Designing an antibody Fv against an M15 family metallopeptidase

The target was an M15 family metallopeptidase from Mycolicibacterium celeriflavum, possibly a single domain of the full protein.

Target sequence: MHEDLVPEVIDIFDQLRQVRYPIEKMRTPDHYPRADDELSMRDNNTSAFNCRDIPGTGNWSLHAYGRAIDINPLLNPYIDSIGAFQPANAAPYLDRNRVDPGVLHDGDPAVRIFIDRGWHWGGDWQTPKDYQHFERRNQ

Starting antibody, heavy-chain and light-chain variable domains: VH: EVQLQESGPGLVKPSQSLSLTCTVTGYSDSSLVQLNWLRQLPGNKLEWMGYIGYKGLLFYNPSLKRRISITRDTSKNQFFLQLNSVTTEDTATYYCARNRDPRHYAMAYWGQGTSVTVSS VL: DIQMTQTTSSLSASLGDRVTISCRASQDIKNKLNWYQQKPDGTVKLLIYYASKLDSGVPSRFSGSGSGTDYSLTISNLDQDDIATYFCQQVLKAPLTFGGGTKLEIK

Predicted complex (target, then binder):
């Protein structure tokens, strides 16, 4: 986690608790073999990234994807436009009309907690959709 | 500008594994993009082989899924293709390519291509 | 798999001409179609995405049209630099399949 964001992230998770948004687990990457993102997502593990975790694509993503939180990634999958989705066991959660605890929808209190603090939700993208993903842009 | 460069052996013996590297340099306008491997077989036949994407998502062409492996080293901005148990039918020019915009699956950046011959 | 067909494998035209290259899909691909240019040296460039949208830096003499299963690339005011092979590609669903290509030559 970017060190300047630790107090804000703590506040966000406290607010999520106050609205009773269910987070199944938050384990460090070391819990999973080789810190495998897929295994973490299959396990519905909520995680956070700092600027150092931006993929080594060079310099672009520091501005657009430097700080991110992934919430209940099994329940809130990544879905691209050509039929790929992640994690691999998320097929039941591709139906975004279902109303289950932890499944995020536009306008939900949990989503608003992030939006109100200047974060952007991947569920608002037209494509791909990344329903687990919240990111802070523009510093 | 984003640049992609394929590298690897140009000659591979049948039944062995083909291994290629795609090195990406330059400014990228999105970390949400997919890195694709493609090949051009004899007769201008372009074939999408698969990709590795955002957060490590792998998606392979079903025709190759038992033989193909795509991996990456994010610290070096490198992507790797491995194709196992090759035959002479795997002789092709191999490309890596990526999209500019995650909203449209359009491969805006291509490597120069590397020729691989599978022959005894 | 979605089949992409370019029935014309080779096309010959004169400088300044207007040419049209056709691409047919085996099912409705909802305008999720790209056009690529492959130069004789093997370099590939994206021209058109989403059936009709020009990629950044592509000259306006290139245009794309069509819908459903039938798509076209039009090159107006043909230029020496347009000698290439042109491929369509569907991106509705994987595997992302290409047409067989149309080679454009100048008379």
């Amino acid at each position: 986690m970017h060190e300047d964001l630790v107090p804000e992230v703590i506040d966000i998770f406290d607010q999520l608790r106050q609205v009773r948004y269910p987070i199944e687990k938050m384990r460090t990457p070391d819990h999973y073999p080789r810190a495998d993102d897929e295994l973490s997502m299959r396990d519905n593990n909520t995680s956070a990234f700092n600027c150092r975790d931006i993929p080594g694509t060079g310099n672009w993503s520091l501005h657009a994807y430097g700080r991110a939180i992934d919430i209940n990634p099994l329940l809130n999958p990544y879905i691209d436009s050509i039929g790929a989705f992640q994690p691999a066991n998320a097929a039941p959660y591709l139906d975004r009309n279902r109303v289950d605890p932890g499944v995020l929808h536009d306008g939900d209190p949990a989503v608003r907690i992030f939006i109100d603090r200047g974060w952007h939700w991947g569920g608002d993208w037209q494509t791909p959709k990344d329903y687990q993903h919240f990111e802070r842009r523009n510093q | 500008e984003v640049q992609l460069q394929e590298s690897g052996p140009g000659l591979v013996k049948p039944s062995q594994s083909l291994s290629l590297t795609c090195t990406v340099t330059g400014y990228s306008d999105s970390s949400l993009v997919q890195l694709n491997w493609l090949r051009q077989l004899p007769g201008n036949k372009l074939e999408w082989m698969g990709y590795i994407g955002y957060k490590g998502l792998l998606f392979y062409n079903p025709s190759l899924k038992r033989r193909i492996s795509i991996t990456r080293d994010t610290s070096k901005n490198q992507f790797f293709l491995q194709l196992n148990s090759v035959t002479t039918e795997d002789t092709a020019t191999y490309y890596c390519a990526r999209n500019r915009d995650p909203r449209h699956y359009a491969m805006a950046y291509w490597g120069q291509g590397t020729s691989v011959t599978v022959s005894s | 798999d979605i089949q992409m067909t370019q029935t014309t494998s080779s096309l010959s035209a004169s400088l300044g001409d207007r040419v049209t290259i056709s691409c047919r899909a085996s099912q409705d691909i909802k305008n999720k179609l790209n056009w690529y240019q492959q130069k004789p040296d093997g370099t590939v460039k994206l021209l058109i995405y989403y059936a009709s949208k020009l990629d950044s830096g592509v000259p306006s003499r290139f245009s794309g049209s069509g819908s459903g299963t039938d798509y076209s690339l039009t090159i107006s005011n043909l230029d020496q630099d347009d000698i290439a092979t042109y491929f369509c590609q569907q991106v509705l669903k994987a595997p992302l399949t290409f047409g067989g290509g149309t080679k454009l030559e100048i008379k």

The site consisted largely of loops and short strands. It included a loop carrying target W60, a stretch from Y78 to Q86, and a region around W125 and T127, with the acidic D70 and D130 nearby. Residues are numbered sequentially along each chain, not by an antibody numbering scheme.

Nothing was measured in a laboratory: every structure and outcome here was computed. Each design was made from, and compared with, the best one so far, called the template.

Design 1. The swaps were Y to R at heavy-chain position 51 and K to N at light-chain position 32. Heavy-chain Y51, in CDR-H2, had formed a hydrogen bond with target D80, while light-chain K32, in CDR-L1, had only grazed target S81. The pair was predicted to be damaging, and the template was kept. The variant could not be placed reliably on the target. Arginine can pair with aspartate, but it may have been a poor geometric substitute for the rigid tyrosine. The light-chain swap could also have contributed.

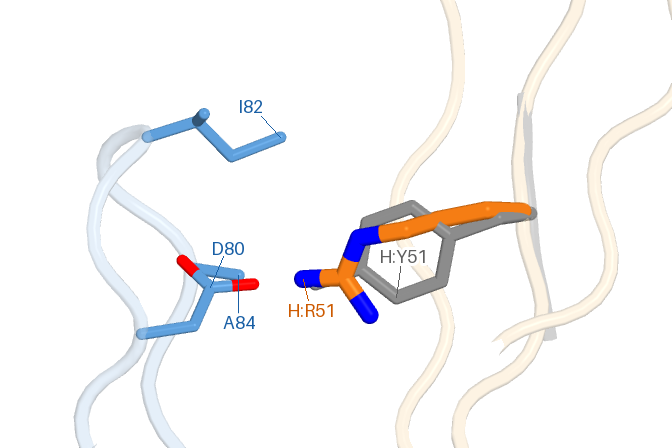
Y to R at heavy-chain position 51, overlaid on the template's pose, with the old side chain in gray, the new one in orange and target D80, I82 and A84 in blue. Dashes in these pictures mark polar contacts in a single prediction; only those that persist from model to model count as bonds in the text.

Design 2. A single swap was made, A to W at light-chain position 94 in CDR-L3. The backbone of this alanine had been hydrogen-bonded to the backbone of target I82. The change was predicted to be damaging and was dropped. No dependable binding arrangement emerged. A bond between backbones requires a close approach, which probably left too little room for tryptophan.

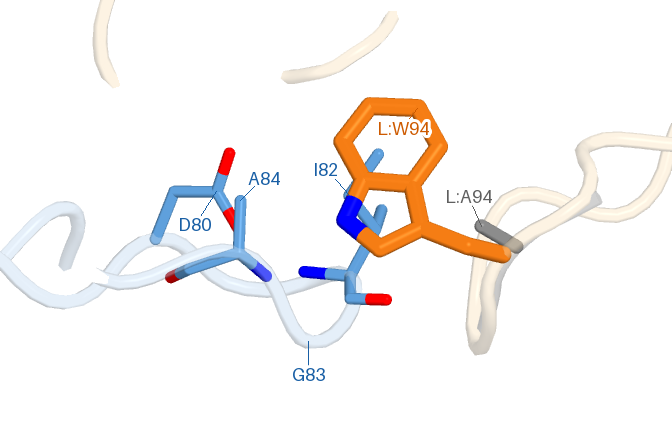
A to W at light-chain position 94, overlaid on the template's pose beside target D80, I82, G83 and A84.

Design 3. This design combined Y to M at heavy-chain position 54 with V to L at light-chain position 91. The CDR-H2 tyrosine had rested against target Y78, and the CDR-L3 valine had lain at the edge of target I82. The prediction was that the swaps were damaging, so neither was retained. The modelled complex was too uncertain to interpret. Losing a flat ring beside target Y78 was one possible cause, and crowding by the larger leucine was another.

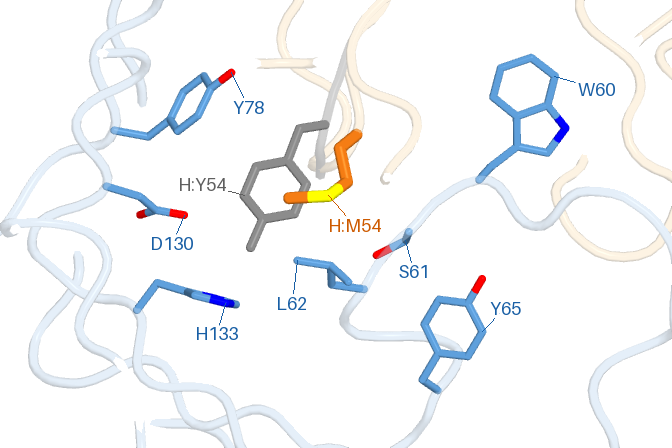
Y to M at heavy-chain position 54, with target residues including W60, L62, Y78 and D130.

Design 4. Both swaps lay in CDR-H2: Y to L at heavy-chain position 51 and L to F at heavy-chain position 57. The tyrosine had supplied the hydrogen bond to target D80, and the leucine had nestled against target Y78, A84 and Q86. Together they were predicted to be damaging, and the template stood. The variant had no well-defined placement. Leucine could not replace the tyrosine's hydrogen bond, and a rigid phenylalanine may have fitted poorly where leucine had been.

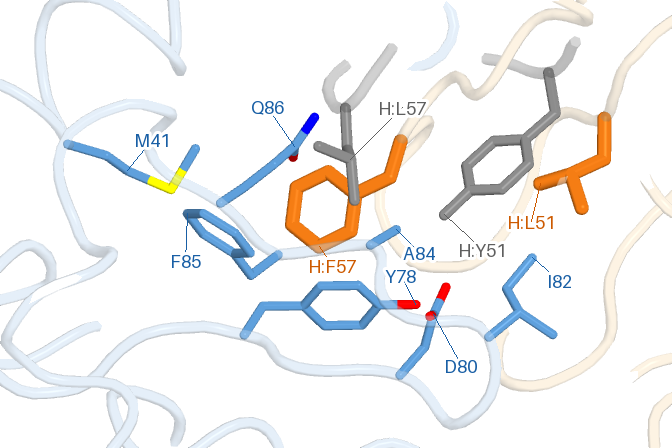
Y to L at heavy-chain position 51 and L to F at position 57, near target Y78, D80, A84 and Q86.

Design 5. The swaps were D to N at heavy-chain position 29, in CDR-H1, and L to P at light-chain position 92, in CDR-L3. The aspartate had brushed target W60, and the leucine had made marginal contact with target S81 and I82. A damaging effect was predicted, and both were discarded. No trustworthy pose was obtained, and such slight original contacts did not explain why. Proline restricts the backbone, so it may have distorted the loop that met target I82.

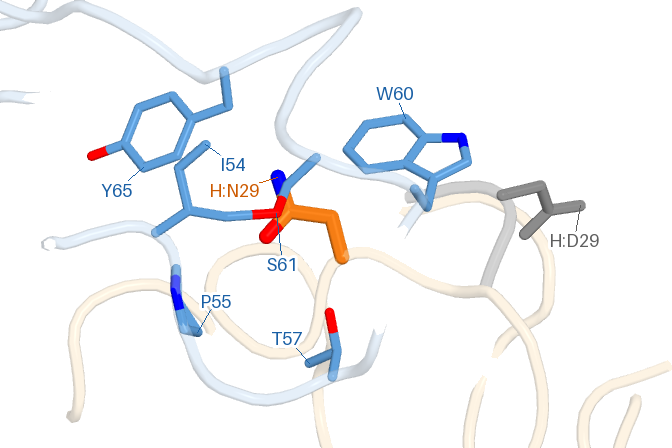
D to N at heavy-chain position 29, overlaid on the template's pose near target I54, P55, W60 and S61.

Design 6. Next came Y to N at heavy-chain position 105, in CDR-H3, and L to F at light-chain position 96, in CDR-L3. Both original side chains had pressed against target I82. The combination was predicted to be damaging and was set aside. Its position on the target remained uncertain. The small, polar asparagine probably offered the isoleucine less cover, while phenylalanine may have crowded it from the light-chain side.

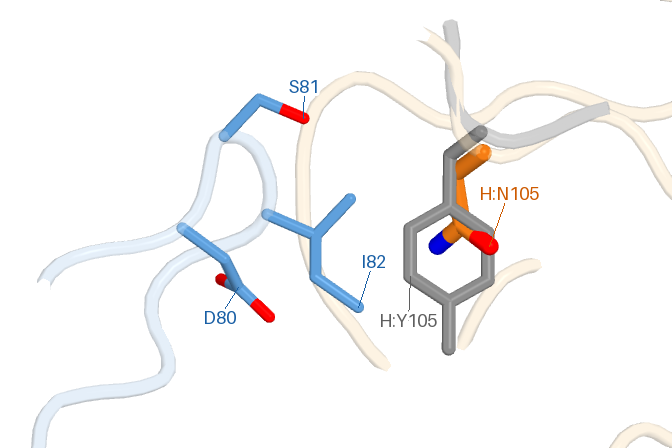
Y to N at heavy-chain position 105, overlaid on the template's pose beside target D80, S81 and I82.

Design 7. This design carried F to W at heavy-chain position 59 and Y to D at heavy-chain position 105. The CDR-H2 phenylalanine had lain across target I82, G83 and A84, and the tyrosine had touched I82. These swaps were predicted to be damaging, leaving the template unchanged. No convincing complex was modelled. Burying a charge beside isoleucine would be costly, and tryptophan may have been too wide to lie against the neighbouring target backbone.

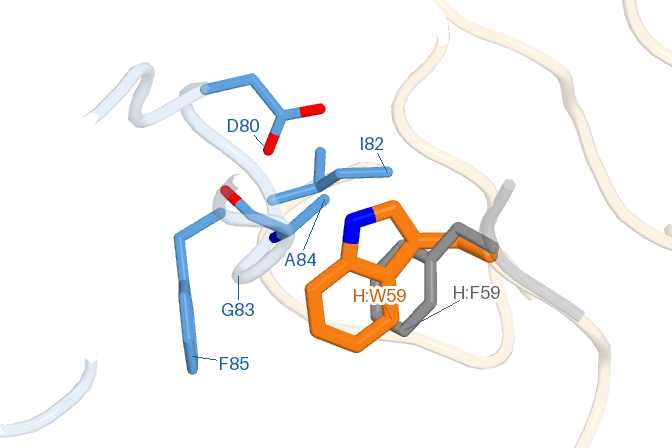
F to W at heavy-chain position 59, overlaid on the template's pose near target I82, G83 and A84.

Design 8. The swaps were K to R at heavy-chain position 55 and L to M at heavy-chain position 57. The lysine had formed salt bridges with target D70 and D130, hydrogen bonds with Q132 and, through the backbone, Q86, and a contact with M41. The leucine had touched target Y78, A84 and Q86. The pair was predicted to be tolerated, with no clear gain, so the template was kept. In a shifted pose, arginine exchanged the salt bridge to target D130 for one to D37 and preserved the other interactions. Methionine kept the leucine's partners and added target F85. Retaining a positive charge and a flexible hydrophobic side chain apparently sufficed.

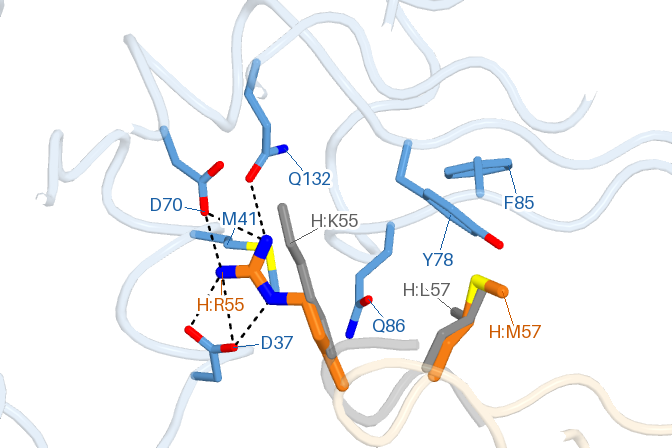
K to R at heavy-chain position 55 and L to M at position 57, with target D37, M41, D70, Y78, F85, Q86 and Q132.

Design 9. This design paired R to F at heavy-chain position 103, in CDR-H3, with A to G at light-chain position 94. The arginine had leaned on target T127, and the alanine had made the backbone hydrogen bond to target I82. The swaps were predicted to be advantageous, and this design became the template. Phenylalanine settled against target P55, W60 and P128, whose rings plausibly suited it better than a charged side chain. Glycine kept the backbone bond, and its separate effect was unknown.

The pose also shifted. Heavy-chain L32 gained contact with target D53 and P55, while heavy-chain K55 lost its salt bridge to target D130 and heavy-chain F59 lost touch with target G83. Heavy-chain D29 came close to the like charge of target D53.

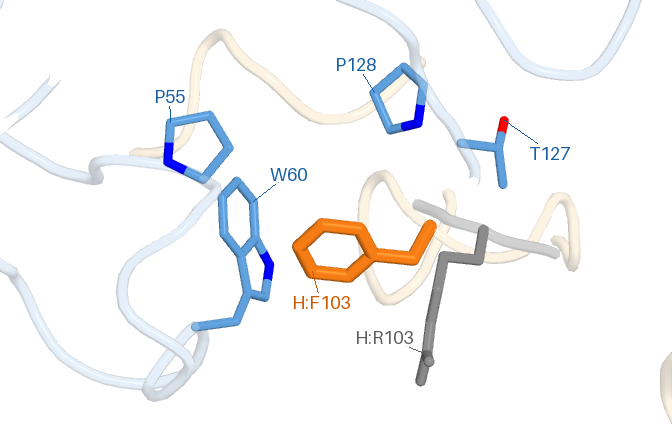
R to F at heavy-chain position 103, with target P55, W60, T127 and P128.

Design 10. The swaps were D to R at heavy-chain position 29 and Y to H at heavy-chain position 54. In the current template, the aspartate sat near target D53, and the tyrosine touched target Y78 and formed a hydrogen bond with D130. The result was predicted to be strongly advantageous, and both swaps were carried forward. Arginine lay against target D53 and W60 and made a hydrogen bond to the W60 backbone. Histidine kept a ring against target Y78 but lacked the bond to D130, and the backbone bond from light-chain G94 to target I82 was also lost. Relief of charge repulsion was a likely source of the gain, although neither swap was tested alone.

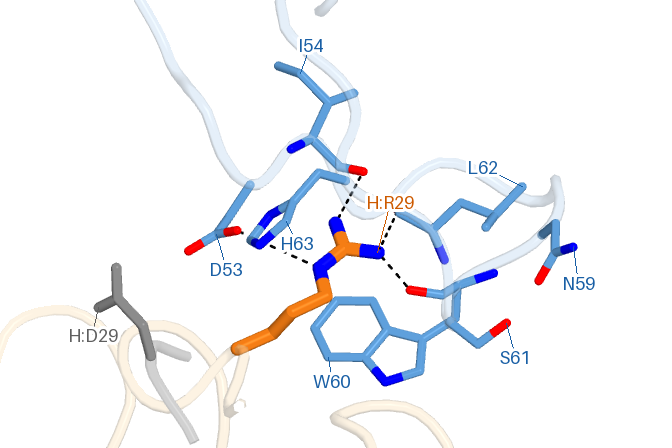
D to R at heavy-chain position 29, with target residues including D53, I54, W60 and L62.

Design 11. The only swap was P to F at heavy-chain position 102, in CDR-H3, where proline had touched target W60. It was predicted to be advantageous and entered the template. The new ring reached target P55, W60, Y78, W125 and P128, probably filling an aromatic and proline-rich hollow that the old side chain had only bordered. Heavy-chain F103 gained contact with target G56 and W125, and light-chain G94 recovered its bond to target I82. A backbone hydrogen bond between heavy-chain R100 and target W60 disappeared.

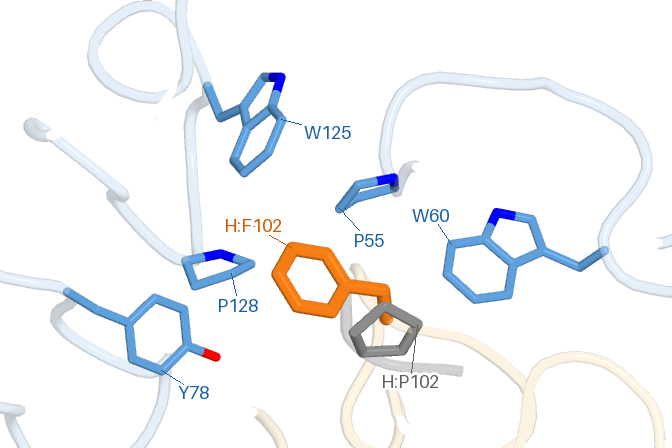
P to F at heavy-chain position 102, among target P55, W60, Y78, W125 and P128.

Design 12. The swaps were F to I at heavy-chain position 102 and L to A at light-chain position 96. The phenylalanine had occupied the hollow just described, and the leucine had flanked target I82. The prediction marked the pair as damaging, and the template was retained. Isoleucine still touched target P55, W125 and P128 but missed W60 and Y78, while alanine made no persistent target contact. Heavy-chain R29 also lost its contacts with target D53 and W60 and a hydrogen bond to the I54 backbone. Both replacements were hydrophobic, but either may have been too small.

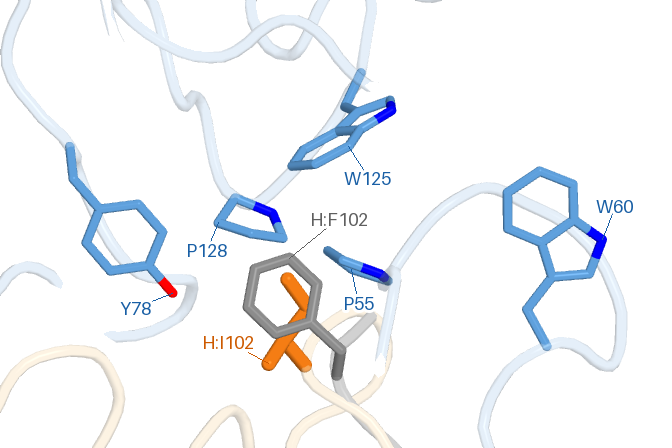
F to I at heavy-chain position 102, with target P55, W60, Y78, W125 and P128.

Design 13. This design combined Y to F at heavy-chain position 27, in CDR-H1, with D to G at heavy-chain position 101, in CDR-H3. The tyrosine had skimmed target D53 and H63, and the aspartate had rested against target W60. The swaps were predicted to be severely damaging and were not kept. Phenylalanine had no lasting target contact, and glycine only brushed target N59 and W60. Heavy-chain R29 lost touch with target W60 and the I54 backbone, and heavy-chain W48 left target I82, although heavy-chain L57 gained contact with target D80. Glycine may have loosened CDR-H3, but the contacts did not fully explain so large an effect.

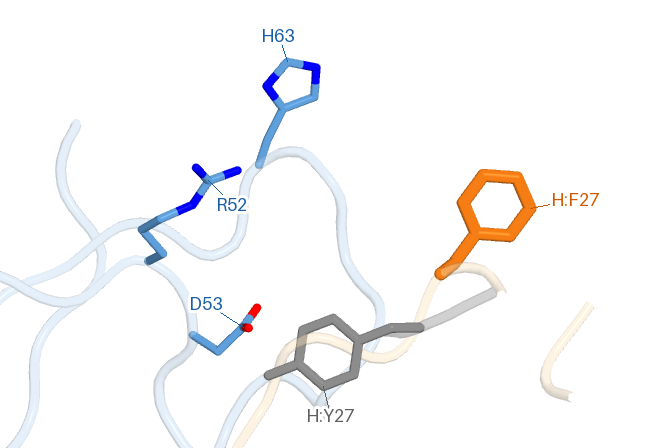
Y to F at heavy-chain position 27, near target R52, D53 and H63.

Design 14. Both swaps lay in CDR-H3: F to A at heavy-chain position 103 and Y to S at heavy-chain position 105. The phenylalanine had contacted target P55, G56, W60, W125 and P128, and the tyrosine had covered target I82. A severely damaging effect was predicted, and the template stayed. The variant could not be positioned with confidence. Removing both rings probably stripped hydrophobic packing from separate parts of the site at once.

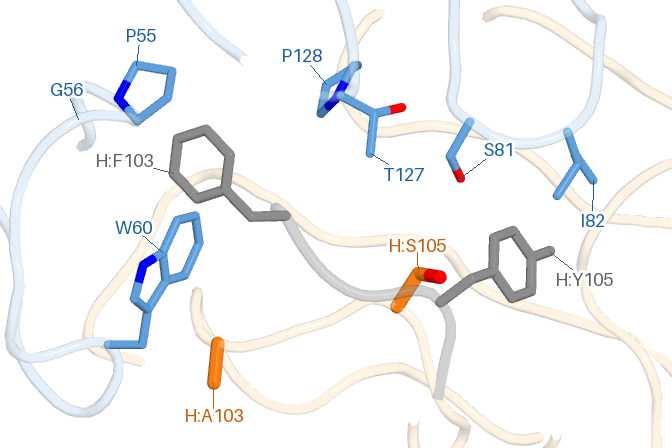
F to A at heavy-chain position 103 and Y to S at position 105, overlaid on the template's pose near target P55, W60, I82 and P128.

Design 15. The swaps were Y to L at heavy-chain position 105 and V to K at light-chain position 91. The tyrosine had sat against target I82, and the valine had lightly touched target S81 and I82. The pair was predicted to be highly damaging and was abandoned. No reliable complex resulted. Leucine may have lacked the tyrosine's reach and flat face, or lysine may have brought an unpaired charge into a hydrophobic region.

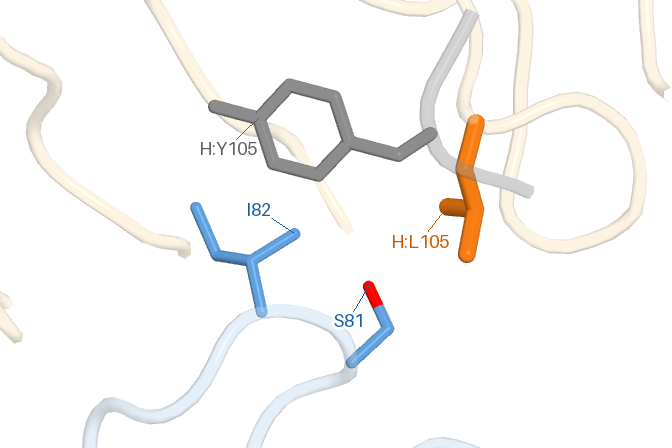
Y to L at heavy-chain position 105, overlaid on the template's pose beside target S81 and I82.

Design 16. The swaps were L to W at heavy-chain position 57 and F to G at heavy-chain position 59. The leucine had fitted against target Y78, A84, F85 and Q86, and the phenylalanine against target I82 and A84. This combination was predicted to be severely damaging, and the template was kept. Its placement was too doubtful to assign contacts. Tryptophan may have overfilled the leucine's space, while glycine left no side chain to cover target I82.

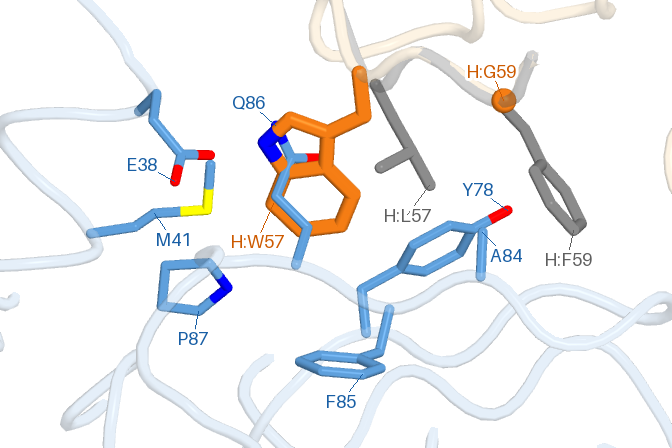
L to W at heavy-chain position 57 and F to G at position 59, near target Y78, A84, F85 and Q86.

The best design overall was design 11. It carried heavy-chain R29, H54, F102 and F103 and light-chain G94. It was predicted to be a large improvement on the starting antibody, although confidence in its modelled interface was only moderate.

Final sequences: VH: EVQLQESGPGLVKPSQSLSLTCTVTGYSRSSLVQLNWLRQLPGNKLEWMGYIGHKGLLFYNPSLKRRISITRDTSKNQFFLQLNSVTTEDTATYYCARNRDFFHYAMAYWGQGTSVTVSS VL: DIQMTQTTSSLSASLGDRVTISCRASQDIKNKLNWYQQKPDGTVKLLIYYASKLDSGVPSRFSGSGSGTDYSLTISNLDQDDIATYFCQQVLKGPLTFGGGTKLEIK

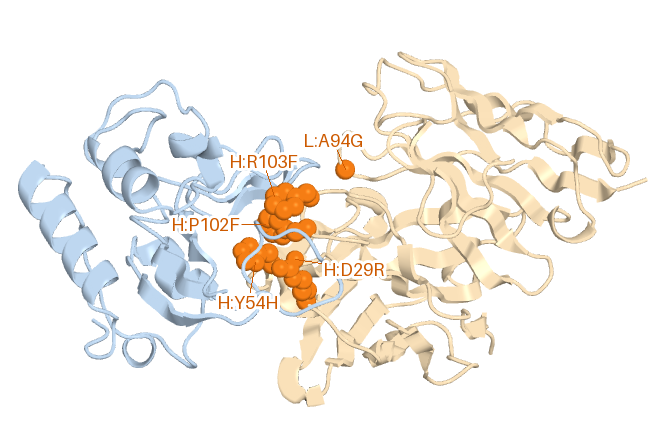
The final complex, with the target in pale blue, the antibody in pale orange and the side chains that differ from the start as orange spheres.

The predictions favored aromatic rings at heavy-chain positions 102 and 103, facing target P55, W60, W125 and P128. The evidence was clearest for F102, which was introduced alone. They also favored arginine at heavy-chain position 29 near target D53, together with histidine at position 54 against target Y78. Heavy-chain K55 supplied a positive charge for target D70 and L57 a flexible hydrophobic side chain for the Y78 to Q86 stretch, with arginine and methionine tolerated as a pair.

Around target I82, the favored arrangement kept heavy-chain Y51, F59 and Y105 and light-chain L96, with Y51 also bonded to target D80. A small residue at light-chain position 94 appeared to allow the close backbone approach.

The predictions argued against tryptophan at light-chain position 94. Less certainly, since these swaps came in pairs, they disfavored aromatic residues at heavy-chain position 57, charges beside target I82, smaller side chains in place of the CDR-H3 rings, proline at light-chain position 92, and the joint loss of heavy-chain Y27 and D101.